Designing a nanobody against a nuclear transport factor 2 family protein

A phenylalanine on a helix marks this site, offering a binder both a nonpolar ring and a backbone that can hydrogen-bond. It belongs to our target, a nuclear transport factor 2 family protein from Erythrobacteraceae. However plausible they seem, all the structures and binding effects here are computed, not measured.

The target sequence: MKKIEGDCVLSRHEENIALAQSVYDCGFASDWTRMETLLCDEFEIVEPAGLPFGGAYYGKDALKRVFGSVFDALQPSDVRFKSMTANECQVVSLLDLVFGSDEGEFIMPVAELFEIEGGKVKRMLPFFYDTAILDRFLADRANA

The starting nanobody: EVQLVESGGGLVQAGGSLRLSCVASGIIGFNDILAWYRQPPGNERDWVATIQGRLKLYADSVKGRFTVSRDNAKNTLYLQMNSLEPEDTATYYCWDADRDIWGQGTLVTVSS

This is the structural model for those sequences.
Amino acid sequence: MKKIEGDCVLSRHEENIALAQSVYDCGFASDWTRMETLLCDEFEIVEPAGLPFGGAYYGKDALKRVFGSVFDALQPSDVRFKSMTANECQVVSLLDLVFGSDEGEFIMPVAELFEIEGGKVKRMLPFFYDTAILDRFLADRANA
Amino acid sequence: EVQLVESGGGLVQAGGSLRLSCVASGIIGFNDILAWYRQPPGNERDWVATIQGRLKLYADSVKGRFTVSRDNAKNTLYLQMNSLEPEDTATYYCWDADRDIWGQGTLVTVSS
């Protein structure tokens, strides 16, 4: 993949955003070998406790397990990215999980925090806008 | 053993359209992760699109121009490619990510 051409290198904030984007790209592509090169050895992601996939997941293979568990439970129809912002060691990605149905779209906004150390992702923490509404949506879908 | 066979490749002028097919010899499940990749001449294999259940995801370079879909009754994955550009020239591969099985590829050449 080509670097951006020019006289400047990416800033720390731009590098951190590119790293977070690479994590999403790897997950979408199911490229777990490349995914593991982006994560710290003691990588951790903590999913909200009130959802079926809640809890902490550890290690370089954690995102493979989390992508599997979250998709099995949620089965979204789209993931829509809105923006990313970063400082020297963190990225926050704003996105919507989209759930299509015959009656329209259900939208769950998510903010995902990435903590970065040594050019790799050390920790992720997703914040769902309303886990109670999402849990009810999932329960209603399962009973249909 | 599941086998994947791509078809539909060929020569097309820029701005044109093609529809690729990938037929599985075994049953593919609704939630199986299926993907299209492409390998431009002399380059590495690049991700194009993924489908899993209702979820359809696209690389930025093809979003808005390509559509992935499937017909479970025919065990077939499709890639509709519109507004083709010379940079889309590549061998296109179908991939079953769950079983780690690749098709043998179909060549798409986009001429200016």

Numbering runs sequentially along each chain, not by an antibody scheme. That phenylalanine is target F28, and the site includes helical A29 and F71, loop residues S30, Q75 and P76, and strand residues S77 and D78. The nanobody meets it with CDR2, CDR3 and the framework residues Y37 and W47. Every substitution is made in the nanobody, on the running best, which at first is the starting design.

1. In CDR2, Q52 grazes target F71, while L55 rests against target F71, P76 and D78. Should I expect Q52K/L55F to leave binding intact, or change it? The prediction is a large change for the worse. The variant has no reliable placement on the target, so we can only infer that the new charge, the larger ring or both fit poorly.

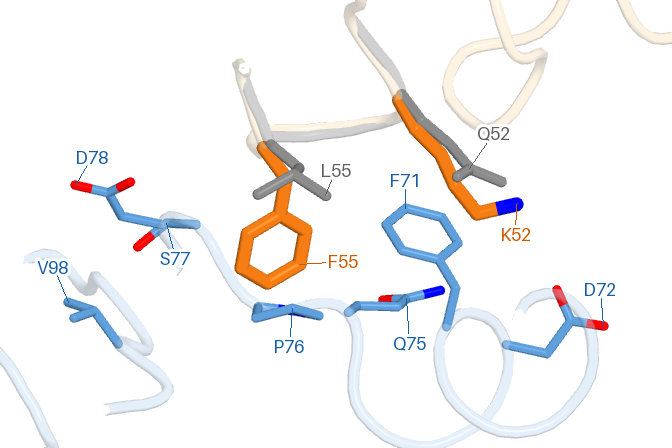
Q52K/L55F overlaid on the earlier pose, with old side chains gray, new ones orange, and target residues, including F71, P76 and D78, blue. Throughout, dashed lines are the polar contacts of just the one model drawn; the text follows the consensus of the predictions, so the two can differ.

2. N31 in CDR1 just reaches target Q75, and L57 in CDR2 lies against target F28. Is the N31L/L57Y variant predicted to be the better binder? No, it is predicted to be far worse, with no dependable bound structure. Tyrosine may be too bulky beside target F28, though losing the polar asparagine could also matter.

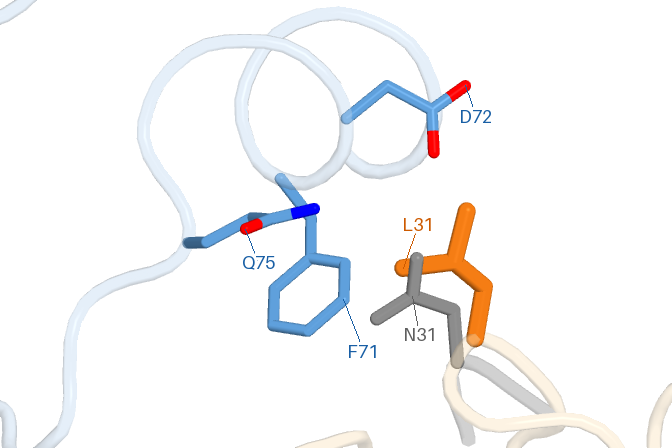
N31L overlaid on the earlier pose, near target F71, D72 and Q75.

3. R54 in CDR2 leans on target S77, and N31 brushes target Q75. So if I introduce N31S/R54K, does predicted binding go down? Yes, it drops. Lysine keeps the positive charge and the contact with target S77, while the shorter serine makes no lasting contact. Lost reach at position 31 is a possible cause, but this pair cannot establish it.

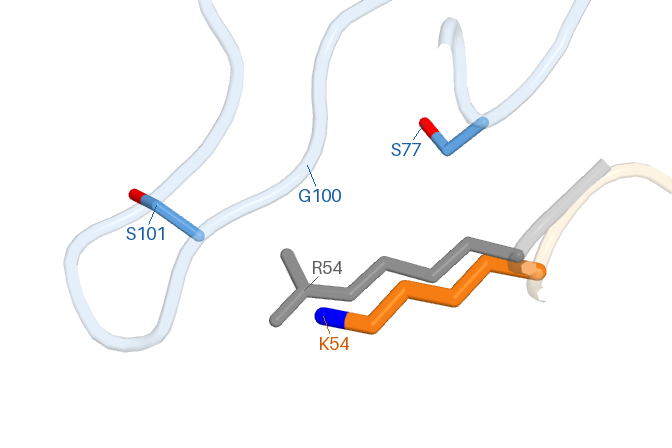
R54K beside target S77, G100 and S101.

4. G53 in CDR2 has no regular partner on the target, whereas W95 in CDR3 sits against target S30. Is G53L/W95K likely to strengthen binding? No, it is predicted to weaken it greatly, and no convincing complex emerges. Replacing glycine may strain the loop, and a flexible, charged lysine is probably a poor substitute for tryptophan's broad ring.

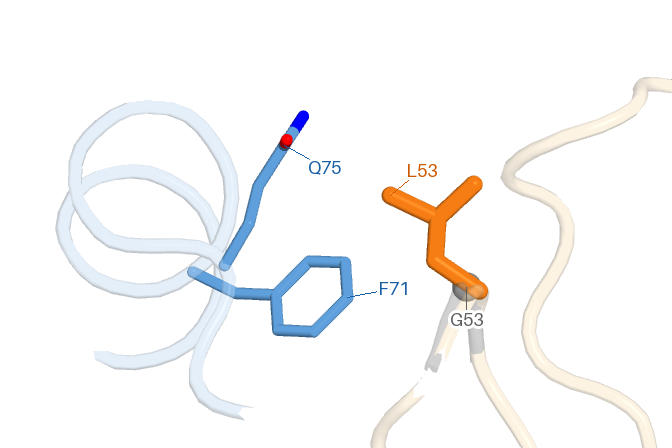
G53L overlaid on the earlier pose, near target F71 and Q75.

5. Return to N31, at the edge of target Q75, and R54, against target S77. How does N31H/R54H look for binding? Poor; modelled binding deteriorates sharply, and the new contacts are too uncertain to read. Histidine is bulkier than asparagine and lacks arginine's reach and dependable charge, so either exchange might be responsible.

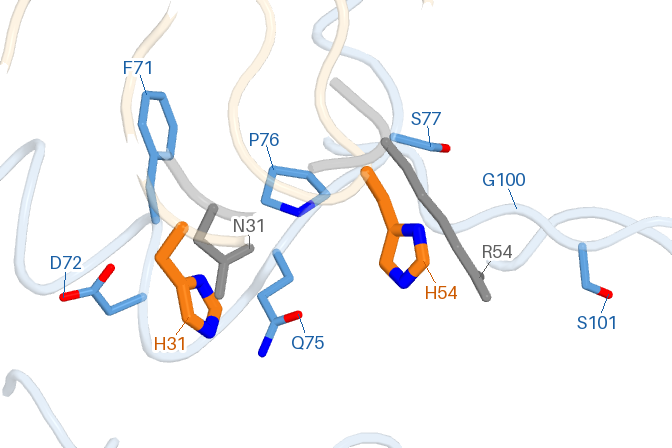
N31H/R54H with target residues including F71, Q75 and S77.

6. A97 in CDR3 only skims target S30, much as N31 skims target Q75. Should I expect N31I/A97L to preserve binding, or change it? Change it, and much for the worse, according to the prediction. The nanobody finds no clear position on the target. Perhaps larger, greasy side chains are ill suited to these polar neighbours.

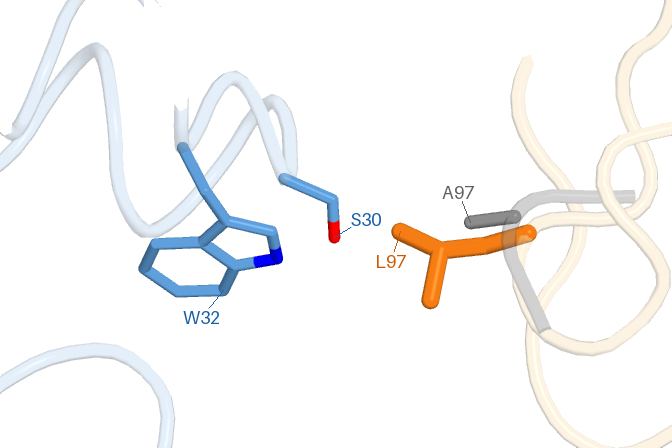
A97L overlaid on the earlier pose, near target S30 and W32.

7. Now take W95, which covers target S30, together with N31 by target Q75. Is the N31Y/W95F variant predicted to bind better? No, far worse, and its placement is unresolved. Phenylalanine keeps an aromatic ring but offers less surface, while tyrosine adds considerable bulk at position 31. Either could account for the loss.

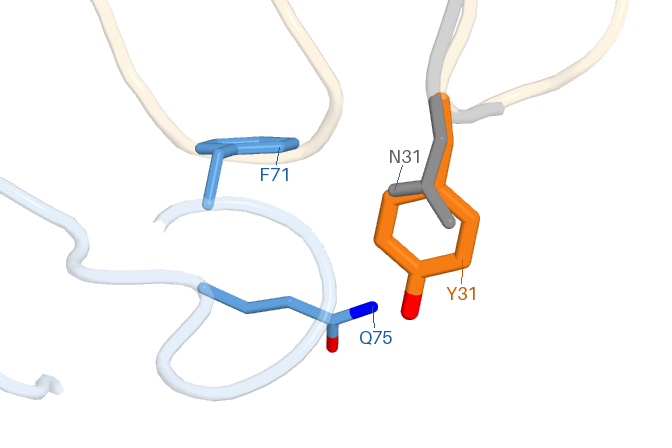
N31Y overlaid on the earlier pose, near target F71 and Q75.

8. The running best is still the starting design, with R54 on target S77 and A97 lightly touching target S30. If I introduce R54K/A97R, does binding go down? Yes, computed binding falls steeply, leaving no trustworthy complex. Since lysine reaches target S77 in variant 3, suspicion falls on the long, charged arginine replacing a small alanine, though it is not tested alone.

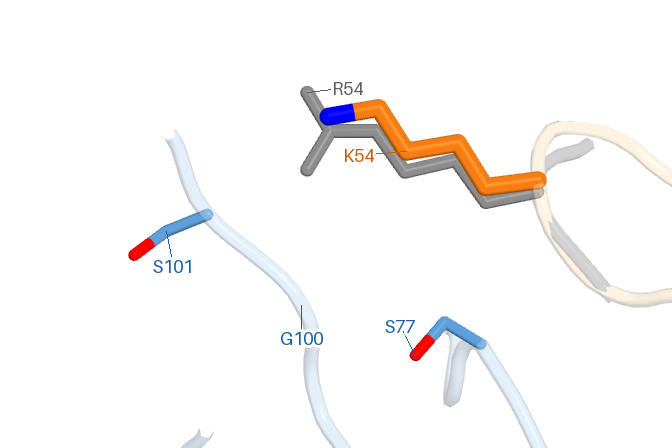
R54K overlaid on the earlier pose, near target S77, G100 and S101.

9. L57 presses on target F28, while D98 in CDR3 has no consistent contact. Is L57V/D98N likely to strengthen binding? Yes, it is predicted to, and both substitutions enter the running best. V57 still meets target F28, and N98 remains without a partner. Nearby, Q52 settles against target F71, R54 hydrogen-bonds to the backbone of target G100, and L55 loses target P76. The compact valine may seat CDR2 better, or removing a negative charge may help; we cannot separate the two.

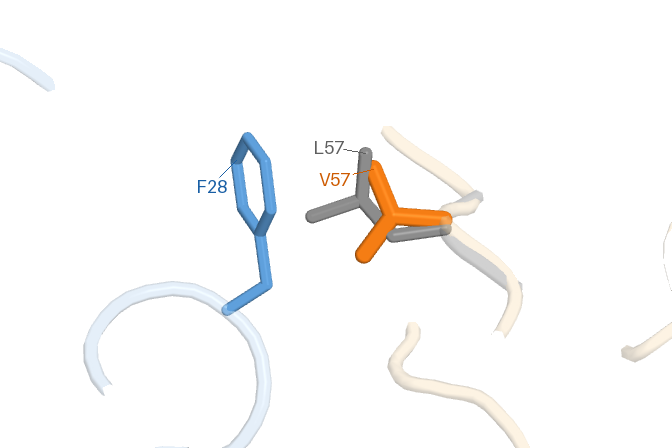
L57V beside target F28.

10. T50 in CDR2 hydrogen-bonds to the backbone of target F28, and L55 now lies against target F71 and D78. How does T50D/L55P look for binding? Very poor; predicted binding deteriorates greatly, with no credible bound arrangement. Charged aspartate cannot donate a hydrogen bond as threonine can, and proline may distort the loop.

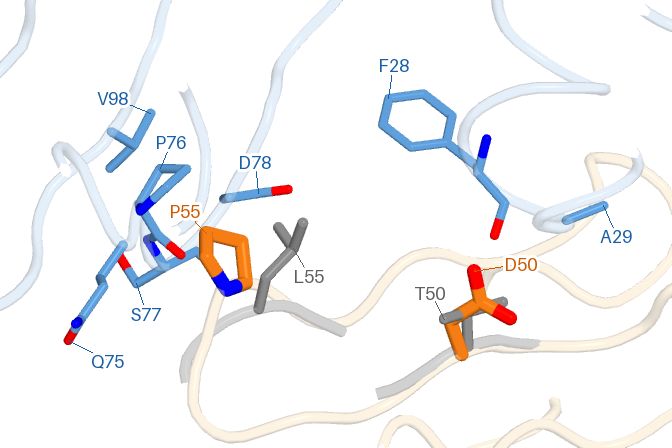
T50D/L55P overlaid on the earlier pose, with target residues including F28, A29 and D78.

11. Both Q52 and L55 rest on target F71, with L55 also reaching target D78. Should I expect Q52Y/L55F to leave binding as it is, or change it? Expect a change, heavily for the worse. No reliable complex is available to inspect, but two added rings could plausibly crowd target F71. Variant 1 shares L55F, which makes that substitution suspect without isolating it.

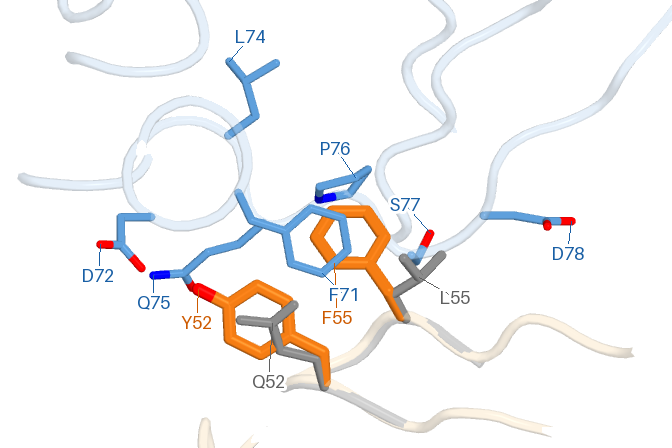
Q52Y/L55F overlaid on the earlier pose, with target residues including F71, P76 and D78.

12. The nanobody's F30, in CDR1, makes no sustained contact, while R54 touches target S77 and hydrogen-bonds to the backbone of target G100. Is the F30D/R54K variant predicted to be the better binder? Yes, and it becomes the running best. K54 keeps target S77 but loses the hydrogen bond, and D30 finds no steady partner. N31 now lies against target F71, and L55 retains only target D78. These contacts do not clearly explain the gain. R54K also appears in the poorer variants 3 and 8, so F30D or the changed background may be what matters.

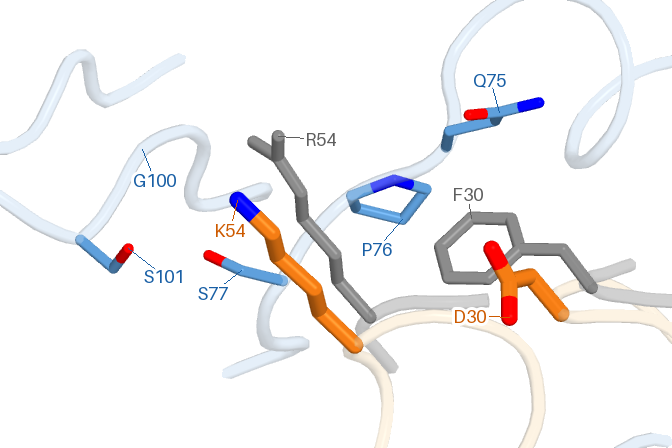
F30D/R54K with target residues including Q75, S77 and G100.

13. With L55 against target D78 and A97 grazing target S30, suppose I introduce L55Y/A97I. Does binding go down? Yes, the predicted drop is large, and the nanobody's position becomes uncertain. Both side chains grow, so crowding is a reasonable guess.

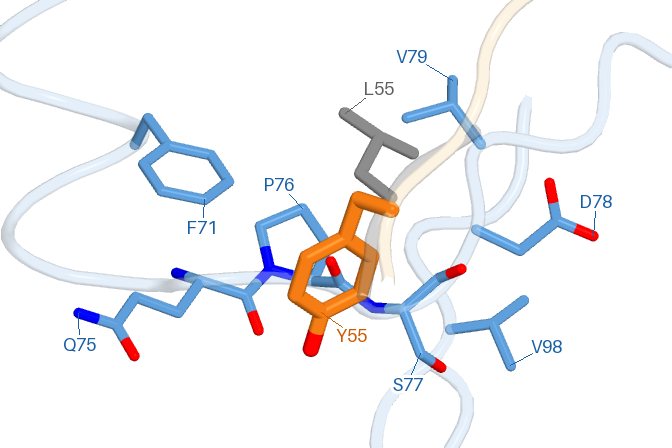
L55Y overlaid on the earlier pose, with target residues including F71, S77 and D78.

14. N31 sits on target F71, and L55 on target D78. Is N31E/L55I likely to strengthen binding? No, it is predicted to weaken it severely, with no well-defined complex. Glutamate brings a negative charge toward a site that already carries aspartates. Isoleucine matches leucine's size but branches nearer the backbone, so shape may also contribute.

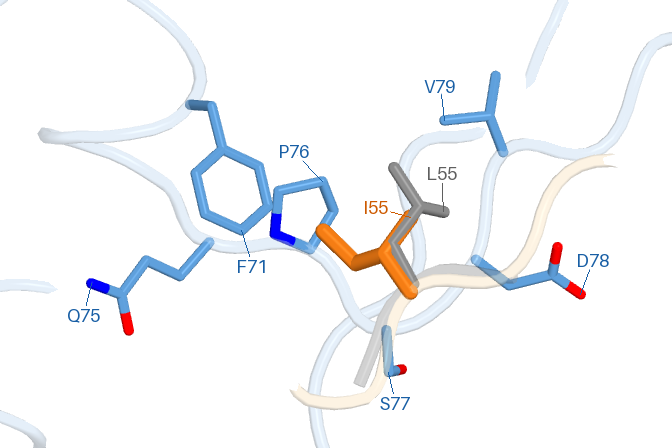
L55I overlaid on the earlier pose, with target residues including F71, P76 and D78.

15. Consider L55, on target D78, alongside W95, on target S30. How does L55F/W95S look for binding? Poor; computed binding is far weaker, and no binding mode stands out. Serine gives up nearly all of tryptophan's packing surface, which may compound an awkward fit for phenylalanine.

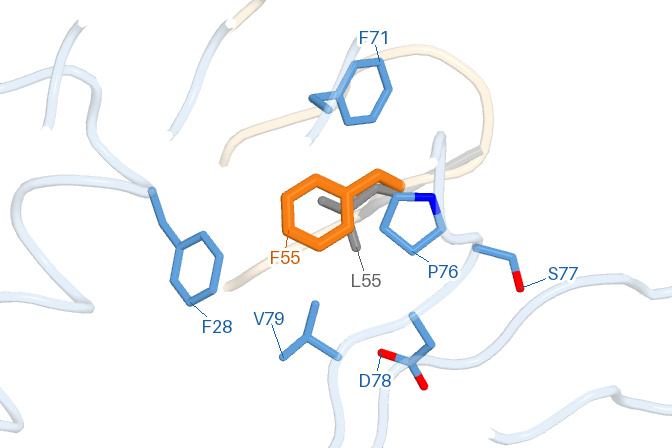
L55F overlaid on the earlier pose, with target residues including F28, F71 and D78.

The best design overall is variant 12, which carries F30D/R54K/L57V/D98N. It is predicted to bind far better than the starting nanobody, and its interface is modelled with confidence.

Its sequence: EVQLVESGGGLVQAGGSLRLSCVASGIIGDNDILAWYRQPPGNERDWVATIQGKLKVYADSVKGRFTVSRDNAKNTLYLQMNSLEPEDTATYYCWDANRDIWGQGTLVTVSS

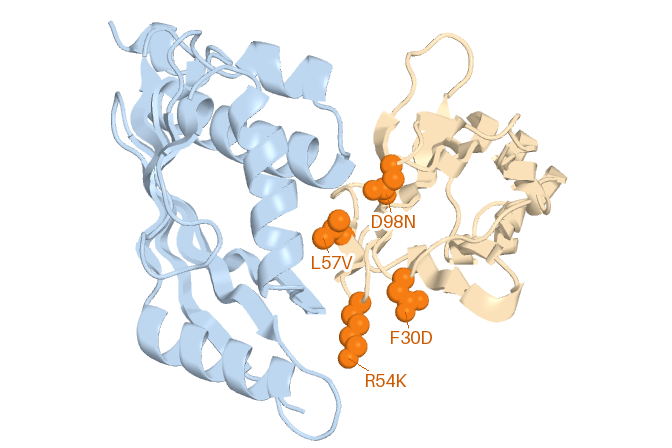
The final complex, with the target pale blue, the nanobody pale orange, and the F30D/R54K/L57V/D98N side chains as orange spheres.

So what does this target want from a binder? Around target F28 and A29, the predictions favor nonpolar packing from W47 and a compact V57, with the hydroxyl-bearing Y37 and T50 hydrogen-bonding to the target's backbone. They favor the broad W95 against target S30, the neutral amides N31 and Q52 against target F71, a long, positive side chain at position 54 by target S77, and leucine at position 55 by target D78. The nanobody's D30 and N98 accompany the predicted gains without making steady contacts.

The predictions argue against replacing N31, L55 or W95, enlarging Q52, G53 or A97, placing tyrosine at position 57, or putting aspartate at position 50. Because the substitutions all come in pairs, and Y37 and W47 are never varied, each preference for a single position remains an inference.